Designing a minibinder against a Campylobacterales thioesterase

The site on this Campylobacterales thioesterase posed a mixed chemical problem. An exposed strand edge offered backbone hydrogen bonds, while the surface around it interspersed hydrophobic side chains with polar and charged ones, all of which a small binder had to accommodate at once.

Target sequence: MDLNALKHKLHTQIPLTKFMQIDVKNIEDNCLITTAPLKPNINDKLTGFAGSLSTLVTISAWSACYLNVIKLGFKEDCMIAVIKSDTAYRAPVTKELYCKTILPSKEQLQTLKRKLQEKKSASIRIKSQLLQDDKVCVDFEGIYVIKI

Starting binder, 78 residues: SRAERFDEMVELMKEHAGDDDDDDDADYSDFPYRITVDLVFTRSDGKQVTQTRTFYAKDEDTAEDVLIFVALLQRALQ

Predicted structure:
């Protein structure tokens, strides 16, 4: 699956992501890169609205799960849900929303594949960060569950 | 159907609810604002699962944003 197809899926299935103008940019150094412009995502103080920041990191982690399910050869109609998350707002975002999500290692992928083959479901911990000028503005960690 | 998919999602979340019992939580004790939201999903047969979202903020302005966001989430679940 290419990243533009994933962007289209998000915008079609979750219209809020289209309003936010979330873009699925590329994969770099085993991290998924997603972005959104500041303008539709500002608060009354003209910084990134915490709800939009949370949405971007959460959807980005969801996207990382989805990409891995597809990469492992499972069907696109899988179910993915977050069961627990922690979001830490360390600094305001005053420019483009820029999110890096750590993709699972080869070892984590092999474990995920085995669990999905044997039990049809599995959980995985995913970490995302919003960055601005080499500073971490938001730390995110979520526990996601996947069913095939 | 959407109703069947919702029930299936609740069962999936229940099956894995204990998977986050890891003691390796990051230390957020220096954040003055902590907001924890429990979203309870209930099936027609009464089975429930809780999704827990925790937000840590350094300043009041960010905490206010989070409270607005949480209010929107609570309204959407009614």
């Amino acid at each position: 699956m290419d990243l533009n197809a994933l962007k289209h899926k998000l915008h079609t299935q979750i219209p809020l992501t289209k309003f936010m103008q979330i873009d699925v940019k590329n994969i770099e150094d085993n991290c998924l890169i997603t972005t959104a412009p500041l303008k539709p995502n500002i608060n009354d103080k003209l910084t990134g609205f915490a709800g939009s920041l949370s949405t971007l990191v959460t959807i980005s982690a969801w996207s990382a799960c989805y990409l891995n399910v597809i990469k492992l050869g499972f069907k696109e109609d899988c179910m993915i849900a977050v069961i627990k998350s922690d979001t830490a707002y360390r600094a305001p975002v005053t420019k483009e929303l820029y999110c890096k999500t750590i993709l699972p290692s080869k070892e984590q992928l092999q474990t995920l594949k085995r669990k999905l083959q044997e039990k049809k479901s599995a959980s995985i911990r995913i970490k995302s960060q919003l960055l601005q000028d080499d500073k971490v503005c938001v730390d995110f960690e979520g526990i996601y569950v996947i069913k095939i | 159907s959407r109703a069947e998919r919702f029930d299936e999602m609740v069962e999936l979340m229940k099956e894995h609810a204990g998977d986050d019992d890891d003691d390796d939580d990051a230390d957020y004790s220096d954040f003055p604002y902590r907001i924890t939201v429990d979203l309870v999903f209930t099936r027609s047969d009464g089975k429930q699962v809780t999704q827990t979202r925790t937000f840590y903020a350094k300043d009041e302005d960010t905490a206010e944003d989070v409270l607005i966001f949480v209010a929107l989430l609570q309204r959407a679940l009614q």

In the starting model, the binder's second strand paired with the target strand from I83 to Y89. Its first helix covered target M79, A81 and V145, an acidic loop passed target K84 and R125, and its second helix reached target N43 and F49. All structures and effects on binding here were computed, not measured.

Each mutant was built on the parent sequence, meaning the best design at that point, and only improvements were carried forward. Residues belong to the binder unless marked as the target's.

1. E8F with F31M was predicted to be strongly unfavorable for binding. F8 still lay against target M79 and K147 but could not form the salt bridge, and loop residue M31 kept target A88 while losing R90. The first helix also lost packing at L12, M13 and H16. Either mutation could have been responsible.

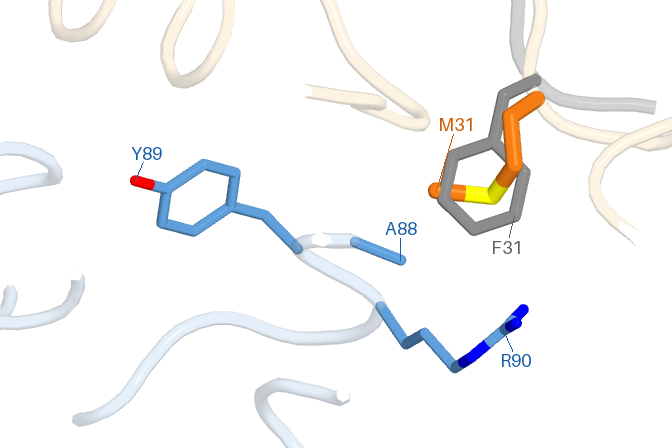
F31M beside target A88, Y89 and R90, with the old side chain gray, the new one orange and target residues blue. Each close-up shows one of several predicted models, with close polar atoms joined by dashes; a bond that most other predictions lack is treated as absent in the text.

2. D21A and E64R were introduced, and the predicted outcome was an improvement. Loop position 21 had no persistent partner before or after, and R64, in the second helix, gave up a salt bridge to target K45, so the contacts did not explain the gain. This mutant became the parent sequence.

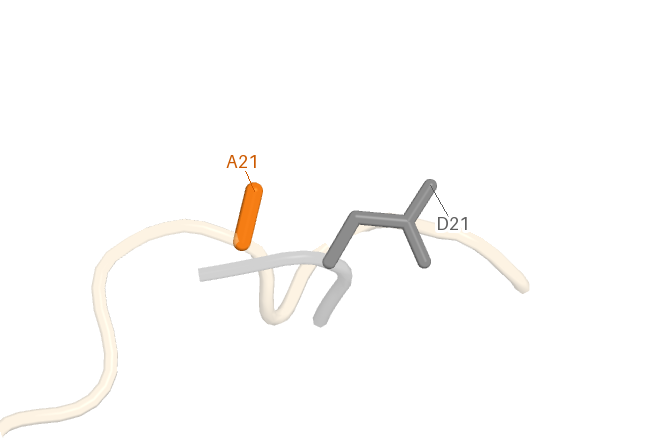
D21A, with no target residue near enough to draw.

3. After D20N and D22G, modelled binding remained comparable. Position 20 traded a salt bridge with target K84 for a backbone hydrogen bond to target R125, while G22 lost a glancing contact with that arginine. Neither loop carboxylate appeared essential.

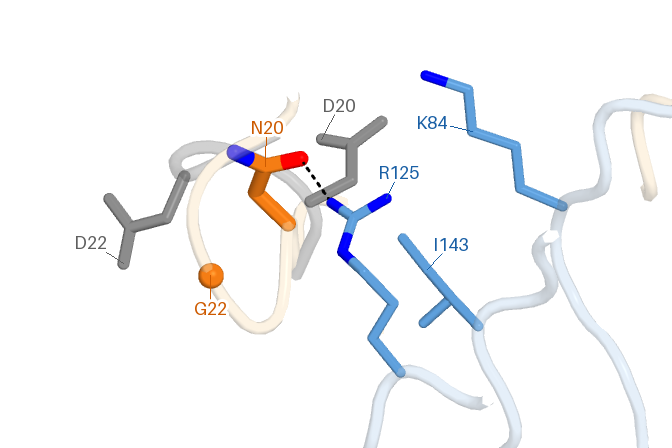
D20N and D22G with target K84, R125 and I143.

4. With F31N, D61S and R64I, predicted binding suffered badly. N31 hydrogen-bonded to the backbone of target Y89 but no longer covered target A88 and R90. S61 still met target K45, and I64 had no stable partner, leaving the lost aromatic ring a plausible, though unisolated, cause.

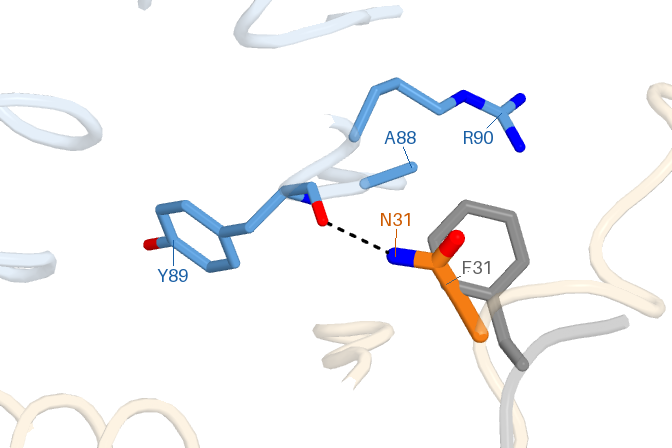
F31N with target A88, Y89 and R90.

5. Judged against the parent sequence, D20N, D22G and R53L left computed binding about the same. N20 left target K84 for target S123, R125 and I143, while strand residue L53 forfeited the arginine's hydrogen bonds to target S54, T58 and S85. Since the loop mutations alone had also been neutral, those bonds seemed dispensable.

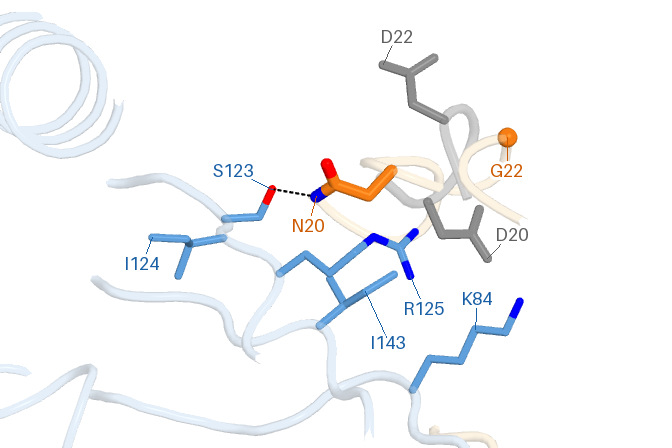
D20N and D22G with target K84, S123, I124, R125 and I143.

6. D22G, D24S and F69H together were predicted to be favorable. In the second helix, H69 stayed against target G51 and hydrogen-bonded to target S54, a bond phenylalanine's ring could not offer. S24 bonded to target E141, which an aspartate would tend to repel, and G22 still grazed target R125. Either new bond may have helped, even as R53 lost hydrogen bonds. All three mutations were carried forward.

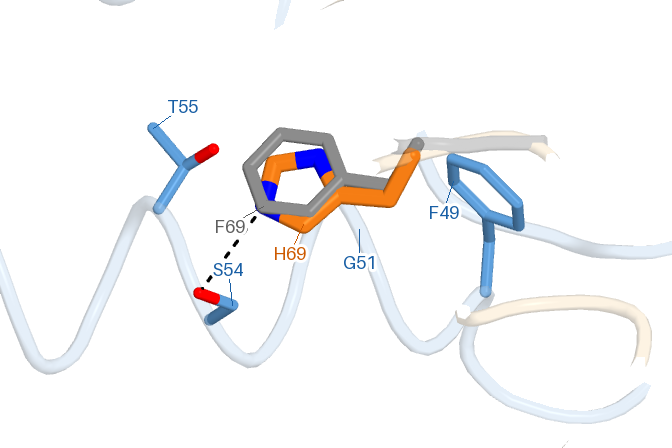
F69H with target F49, G51, S54 and T55.

7. The next mutant carried G22D, T50I and V66A, and the computed outcome was a steep decline. Positions 22 and 50 remained marginal to the interface. A66 still met target Y89, but the smaller side chain may have supported the second helix less well, and neighbouring D65 lost its hydrogen bond to target N43.

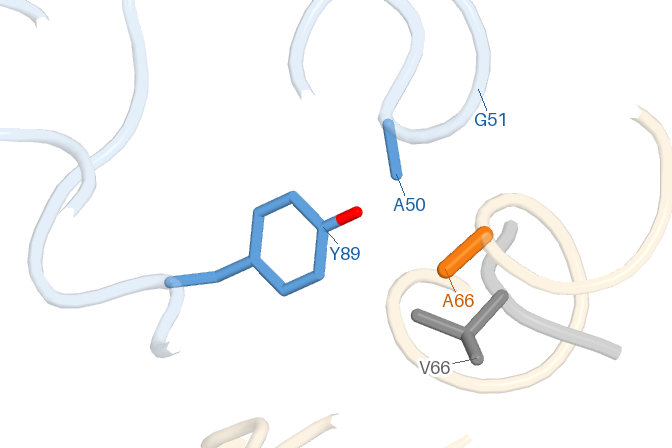
V66A with target A50, G51 and Y89.

8. Predicted binding after M9F, F31Y and D65Q deteriorated sharply. Y31 and Q65 preserved their predecessors' packing and hydrogen bonds, and Q65 even removed a like charge near target D44. The bulkier F9 spread onto target I80, V145 and K147, while E8 and L12 came off target M79, suggesting that the ring had unseated the first helix.

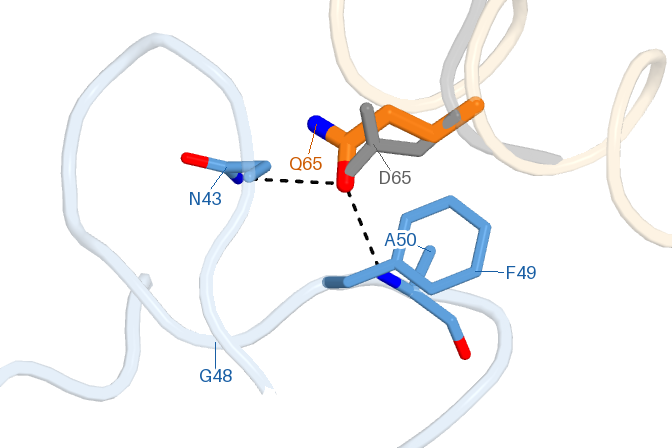
D65Q with target N43, G48, F49 and A50.

9. With M13R, A57V and D65R, modelled binding suffered severely. The binder could not be placed reliably, so its new contacts were unknown. Previously M13 had covered target A81 and I83, A57 had skimmed target Y89, and D65 had bonded to target N43 and A50. A long, positive arginine could have been a poor fit at either 13 or 65.

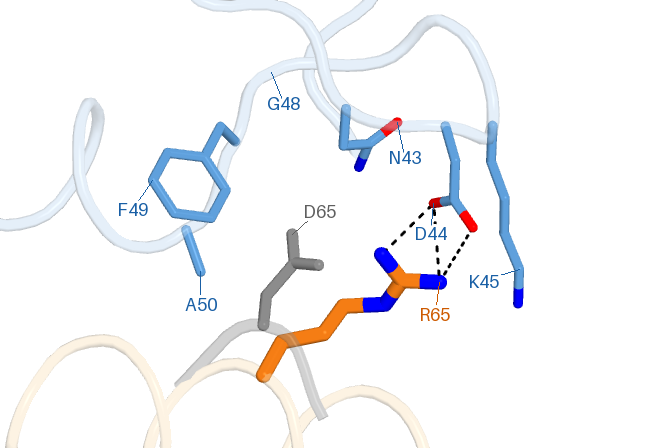
D65R with target N43, D44, K45, G48, F49 and A50.

10. Relative to the parent sequence, F55T, Y56V and D65L greatly diminished predicted binding. T55 kept target T87 and Y89 with a smaller side chain, and V56 retained its backbone pairing but lost target D86. L65, unable to hydrogen-bond through its side chain, disengaged from target N43, F49 and A50. Strand pairing also frayed at T52, so the damage may have had several sources.

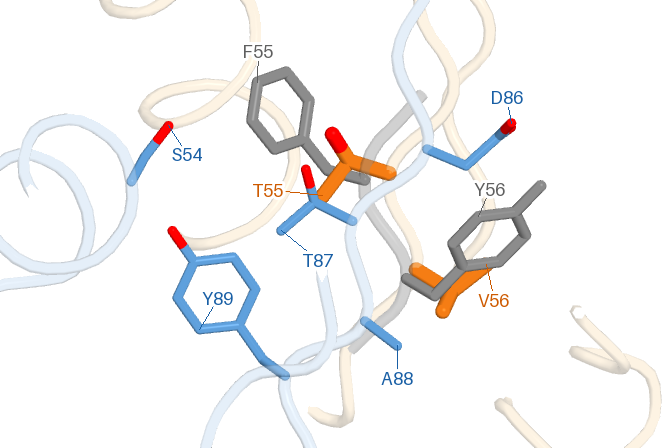
Y56V and F55T with target S54, D86, T87, A88 and Y89.

11. H16E, T50M and K58R were computed to be highly unfavorable. E16 abandoned the histidine's place on target S121, A122 and V145 for a salt bridge with target K147, and R5 lost its hold at the helix's other end. M50 stayed peripheral and R58 remained beside target R90, so disturbance of the first helix seemed the likeliest explanation.

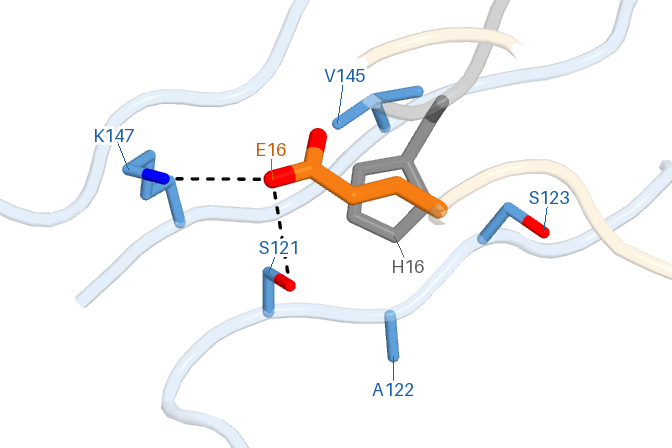
H16E with target S121, A122, S123, V145 and K147.

12. D20N, K58L and A63L were made together, and the result was improved predicted binding. L58 kept the lysine's packing against target R90 without its positive charge, plausibly relieving repulsion. N20 gained a backbone hydrogen bond to target R125, and L63 had no lasting target contact. Their contributions could not be separated, and all three entered the parent sequence.

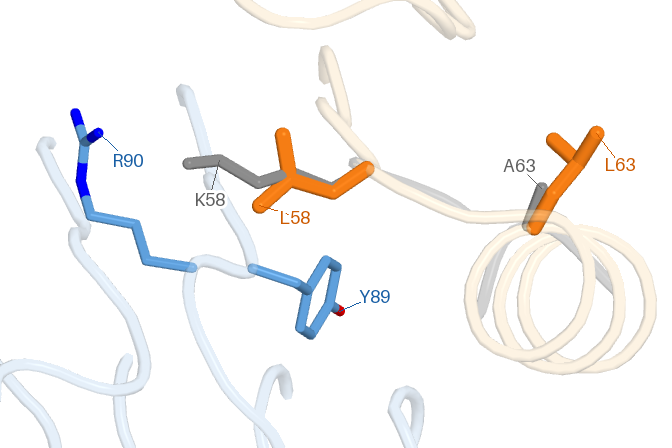
K58L and A63L with target Y89 and R90.

13. After E8D, A57I and Q74K, computed binding deteriorated. The shorter D8 touched target K147 but lost the salt bridge and its contact with target M79. I57 only brushed target Y89, which F31 no longer reached, and K74 stayed off the interface. No single cause stood out.

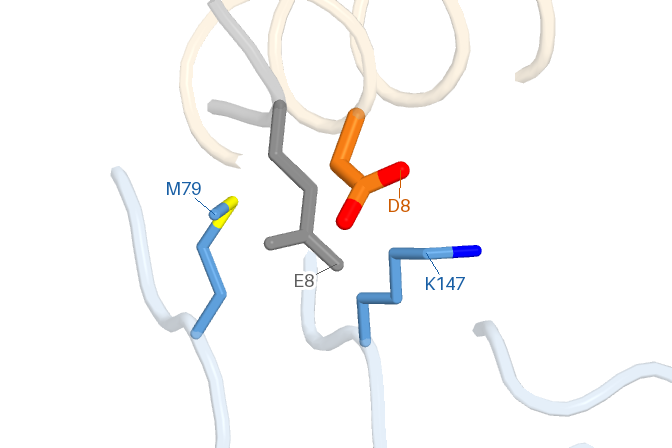
E8D with target M79 and K147.

14. With R34K, T50I and R53L, predicted binding suffered. K34 had no regular target partner, and positions 50 and 53 only skirted the target strand before and after. The cost may have been indirect, since Y56 and H69 lost their hydrogen bonds to target D86 and S54, respectively.

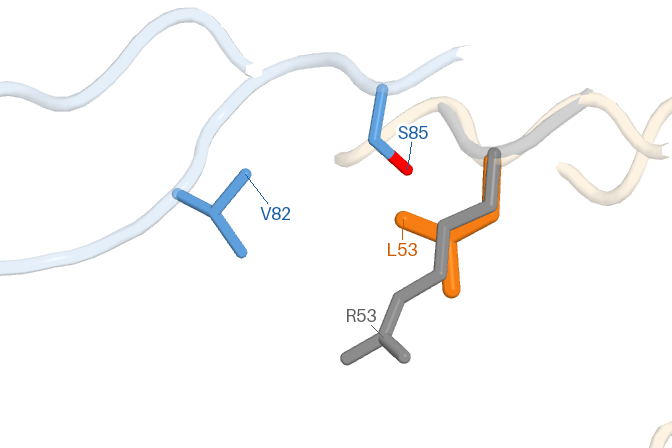
R53L with target V82 and S85.

15. Compared with the parent sequence, E8D, R53L and R75K diminished modelled binding. D8 kept target M79 but not K147, L53 grazed target S85, and position 75 remained uninvolved. H69 again lost its bond to target S54, hinting that R53 helped to position the histidine, which had been absent when R53L was tolerated.

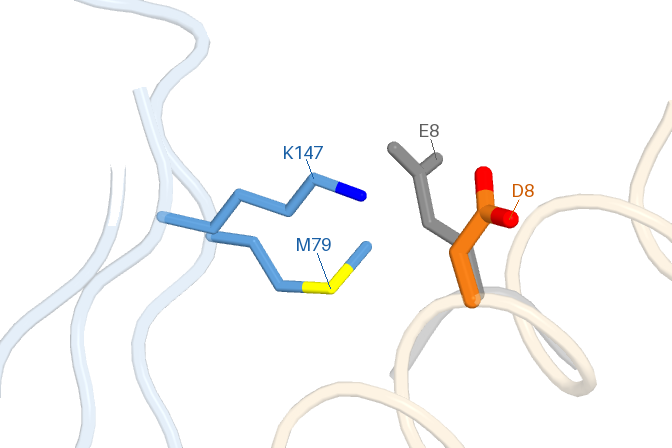
E8D beside target M79 and K147.

16. E8D, R34K and V37A were predicted to be neutral. Neither 34 nor 37, both in the first strand, engaged the target, and D8 kept target M79 while losing the salt bridge to target K147. Y56 also lost its bond to target D86. Neither loss alone therefore seemed enough to explain the earlier declines.

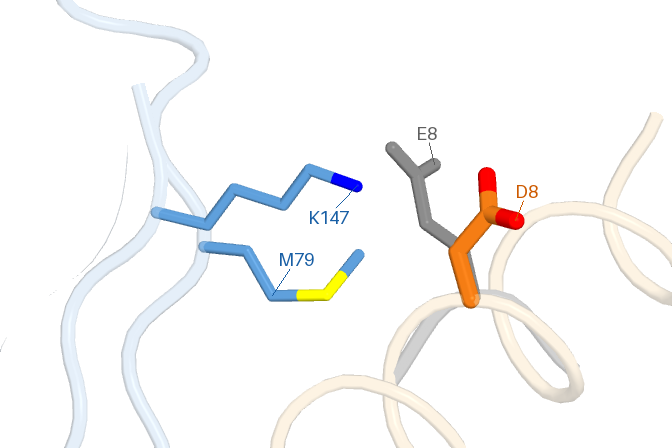
E8D near target M79 and K147.

17. Following L12R, D19K and D27P, predicted binding weakened. L12 had nestled among target M79, V145, I146 and K147, D19 had bonded to target S123, and D27 had brushed target R90. None of the replacements held a contact, and R5 came away too. A charge at 12 probably suited that largely hydrophobic patch poorly.

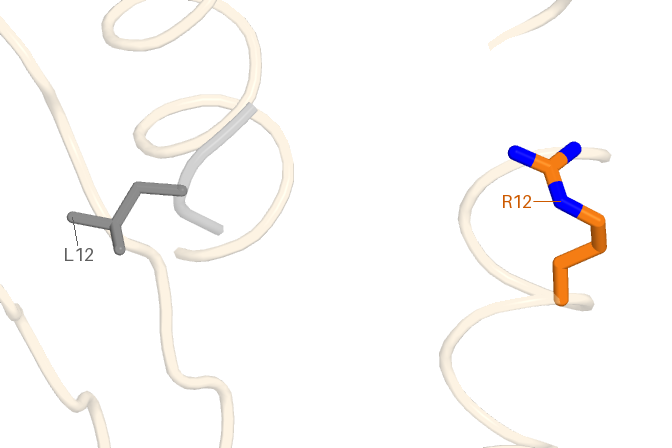
L12R, with the old binder overlaid on the new pose and no target residue near enough to draw.

18. With L12V, M13Q and Y28F, computed binding suffered heavily. V12 lost target I146 while gaining S121, and the polar Q13 kept target I83 but lost A81, a contact that M9 also gave up. F28 preserved the tyrosine's packing on target D86 and A88, which pointed toward the helix mutations as the cause.

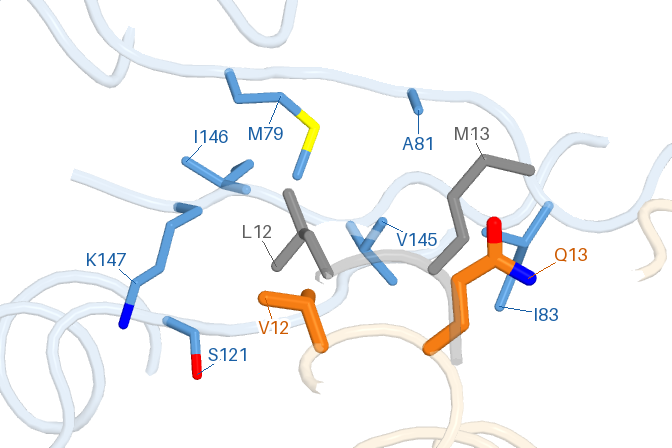
L12V and M13Q with target M79, A81, I83, S121, V145, I146 and K147.

19. Against the parent sequence, E15D, D25T and Y56A reduced predicted binding. T25 replaced a like-charge approach to target E141 with hydrogen bonds to target K127 and E141. However, A56 lost target D86 despite keeping its backbone pairing, D15 lost a faint contact with target S121, and R5 and M9 loosened. These losses apparently outweighed the loop's new bonds.

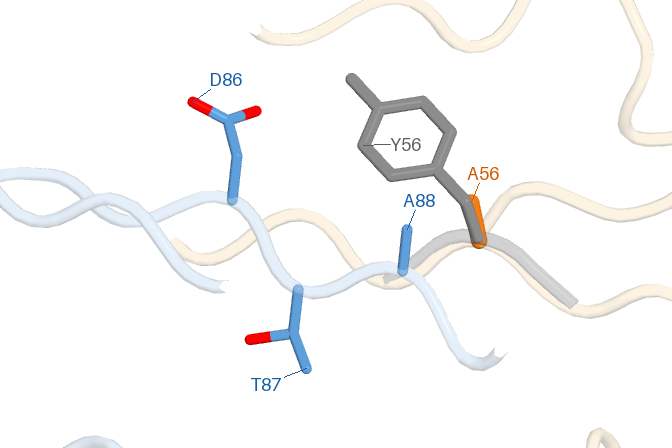
Y56A with target D86, T87 and A88.

The best design was mutant 12, which carried D20N, D21A, D22G, D24S, K58L, A63L, E64R and F69H. It was predicted to bind far better than the starting binder, with a confidently modelled interface.

Final binder: SRAERFDEMVELMKEHAGDNAGDSDADYSDFPYRITVDLVFTRSDGKQVTQTRTFYALDEDTLRDVLIHVALLQRALQ

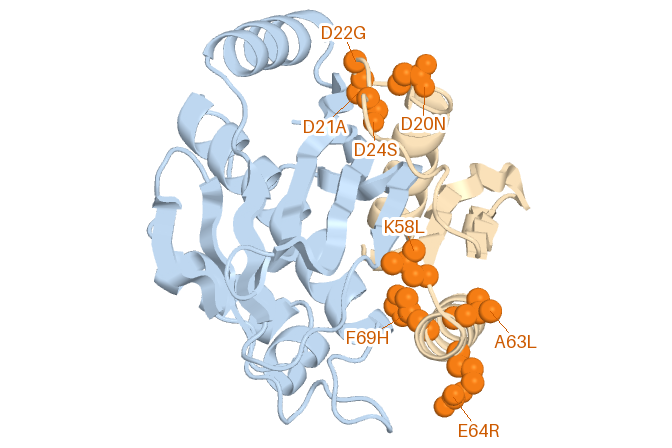
The final complex, with the target pale blue, the binder pale orange and side chains that differ from the start as orange spheres.

The predictions favored a binder that paired with the target's strand edge through the backbones of T52, T54 and Y56, with aromatic side chains at 28, 31, 55 and 56 covering target D86 through R90. On the first helix they favored the hydrophobic, nonaromatic M9, L12 and M13 over target M79, A81, I83 and V145, flanked by hydrogen bonds from R5 and H16. On the second, the preferred design placed D65 at target N43 and A50, V66 against target Y89, and a hydrogen-bonding histidine at 69 beside target S54.

The predicted gains came with a less acidic loop at 20 to 24 and an uncharged leucine beside target R90. In the final model, A21 also lay against target S123 to R125 and I143, and R64 formed a salt bridge with target D44. The predictions argued against removing the rings at 31, 55 or 56, adding bulk at 9, putting charged or polar residues at 12 or 13, shrinking V66, or replacing H16 or D65. Because these mutations came in combinations, each preference remained an inference.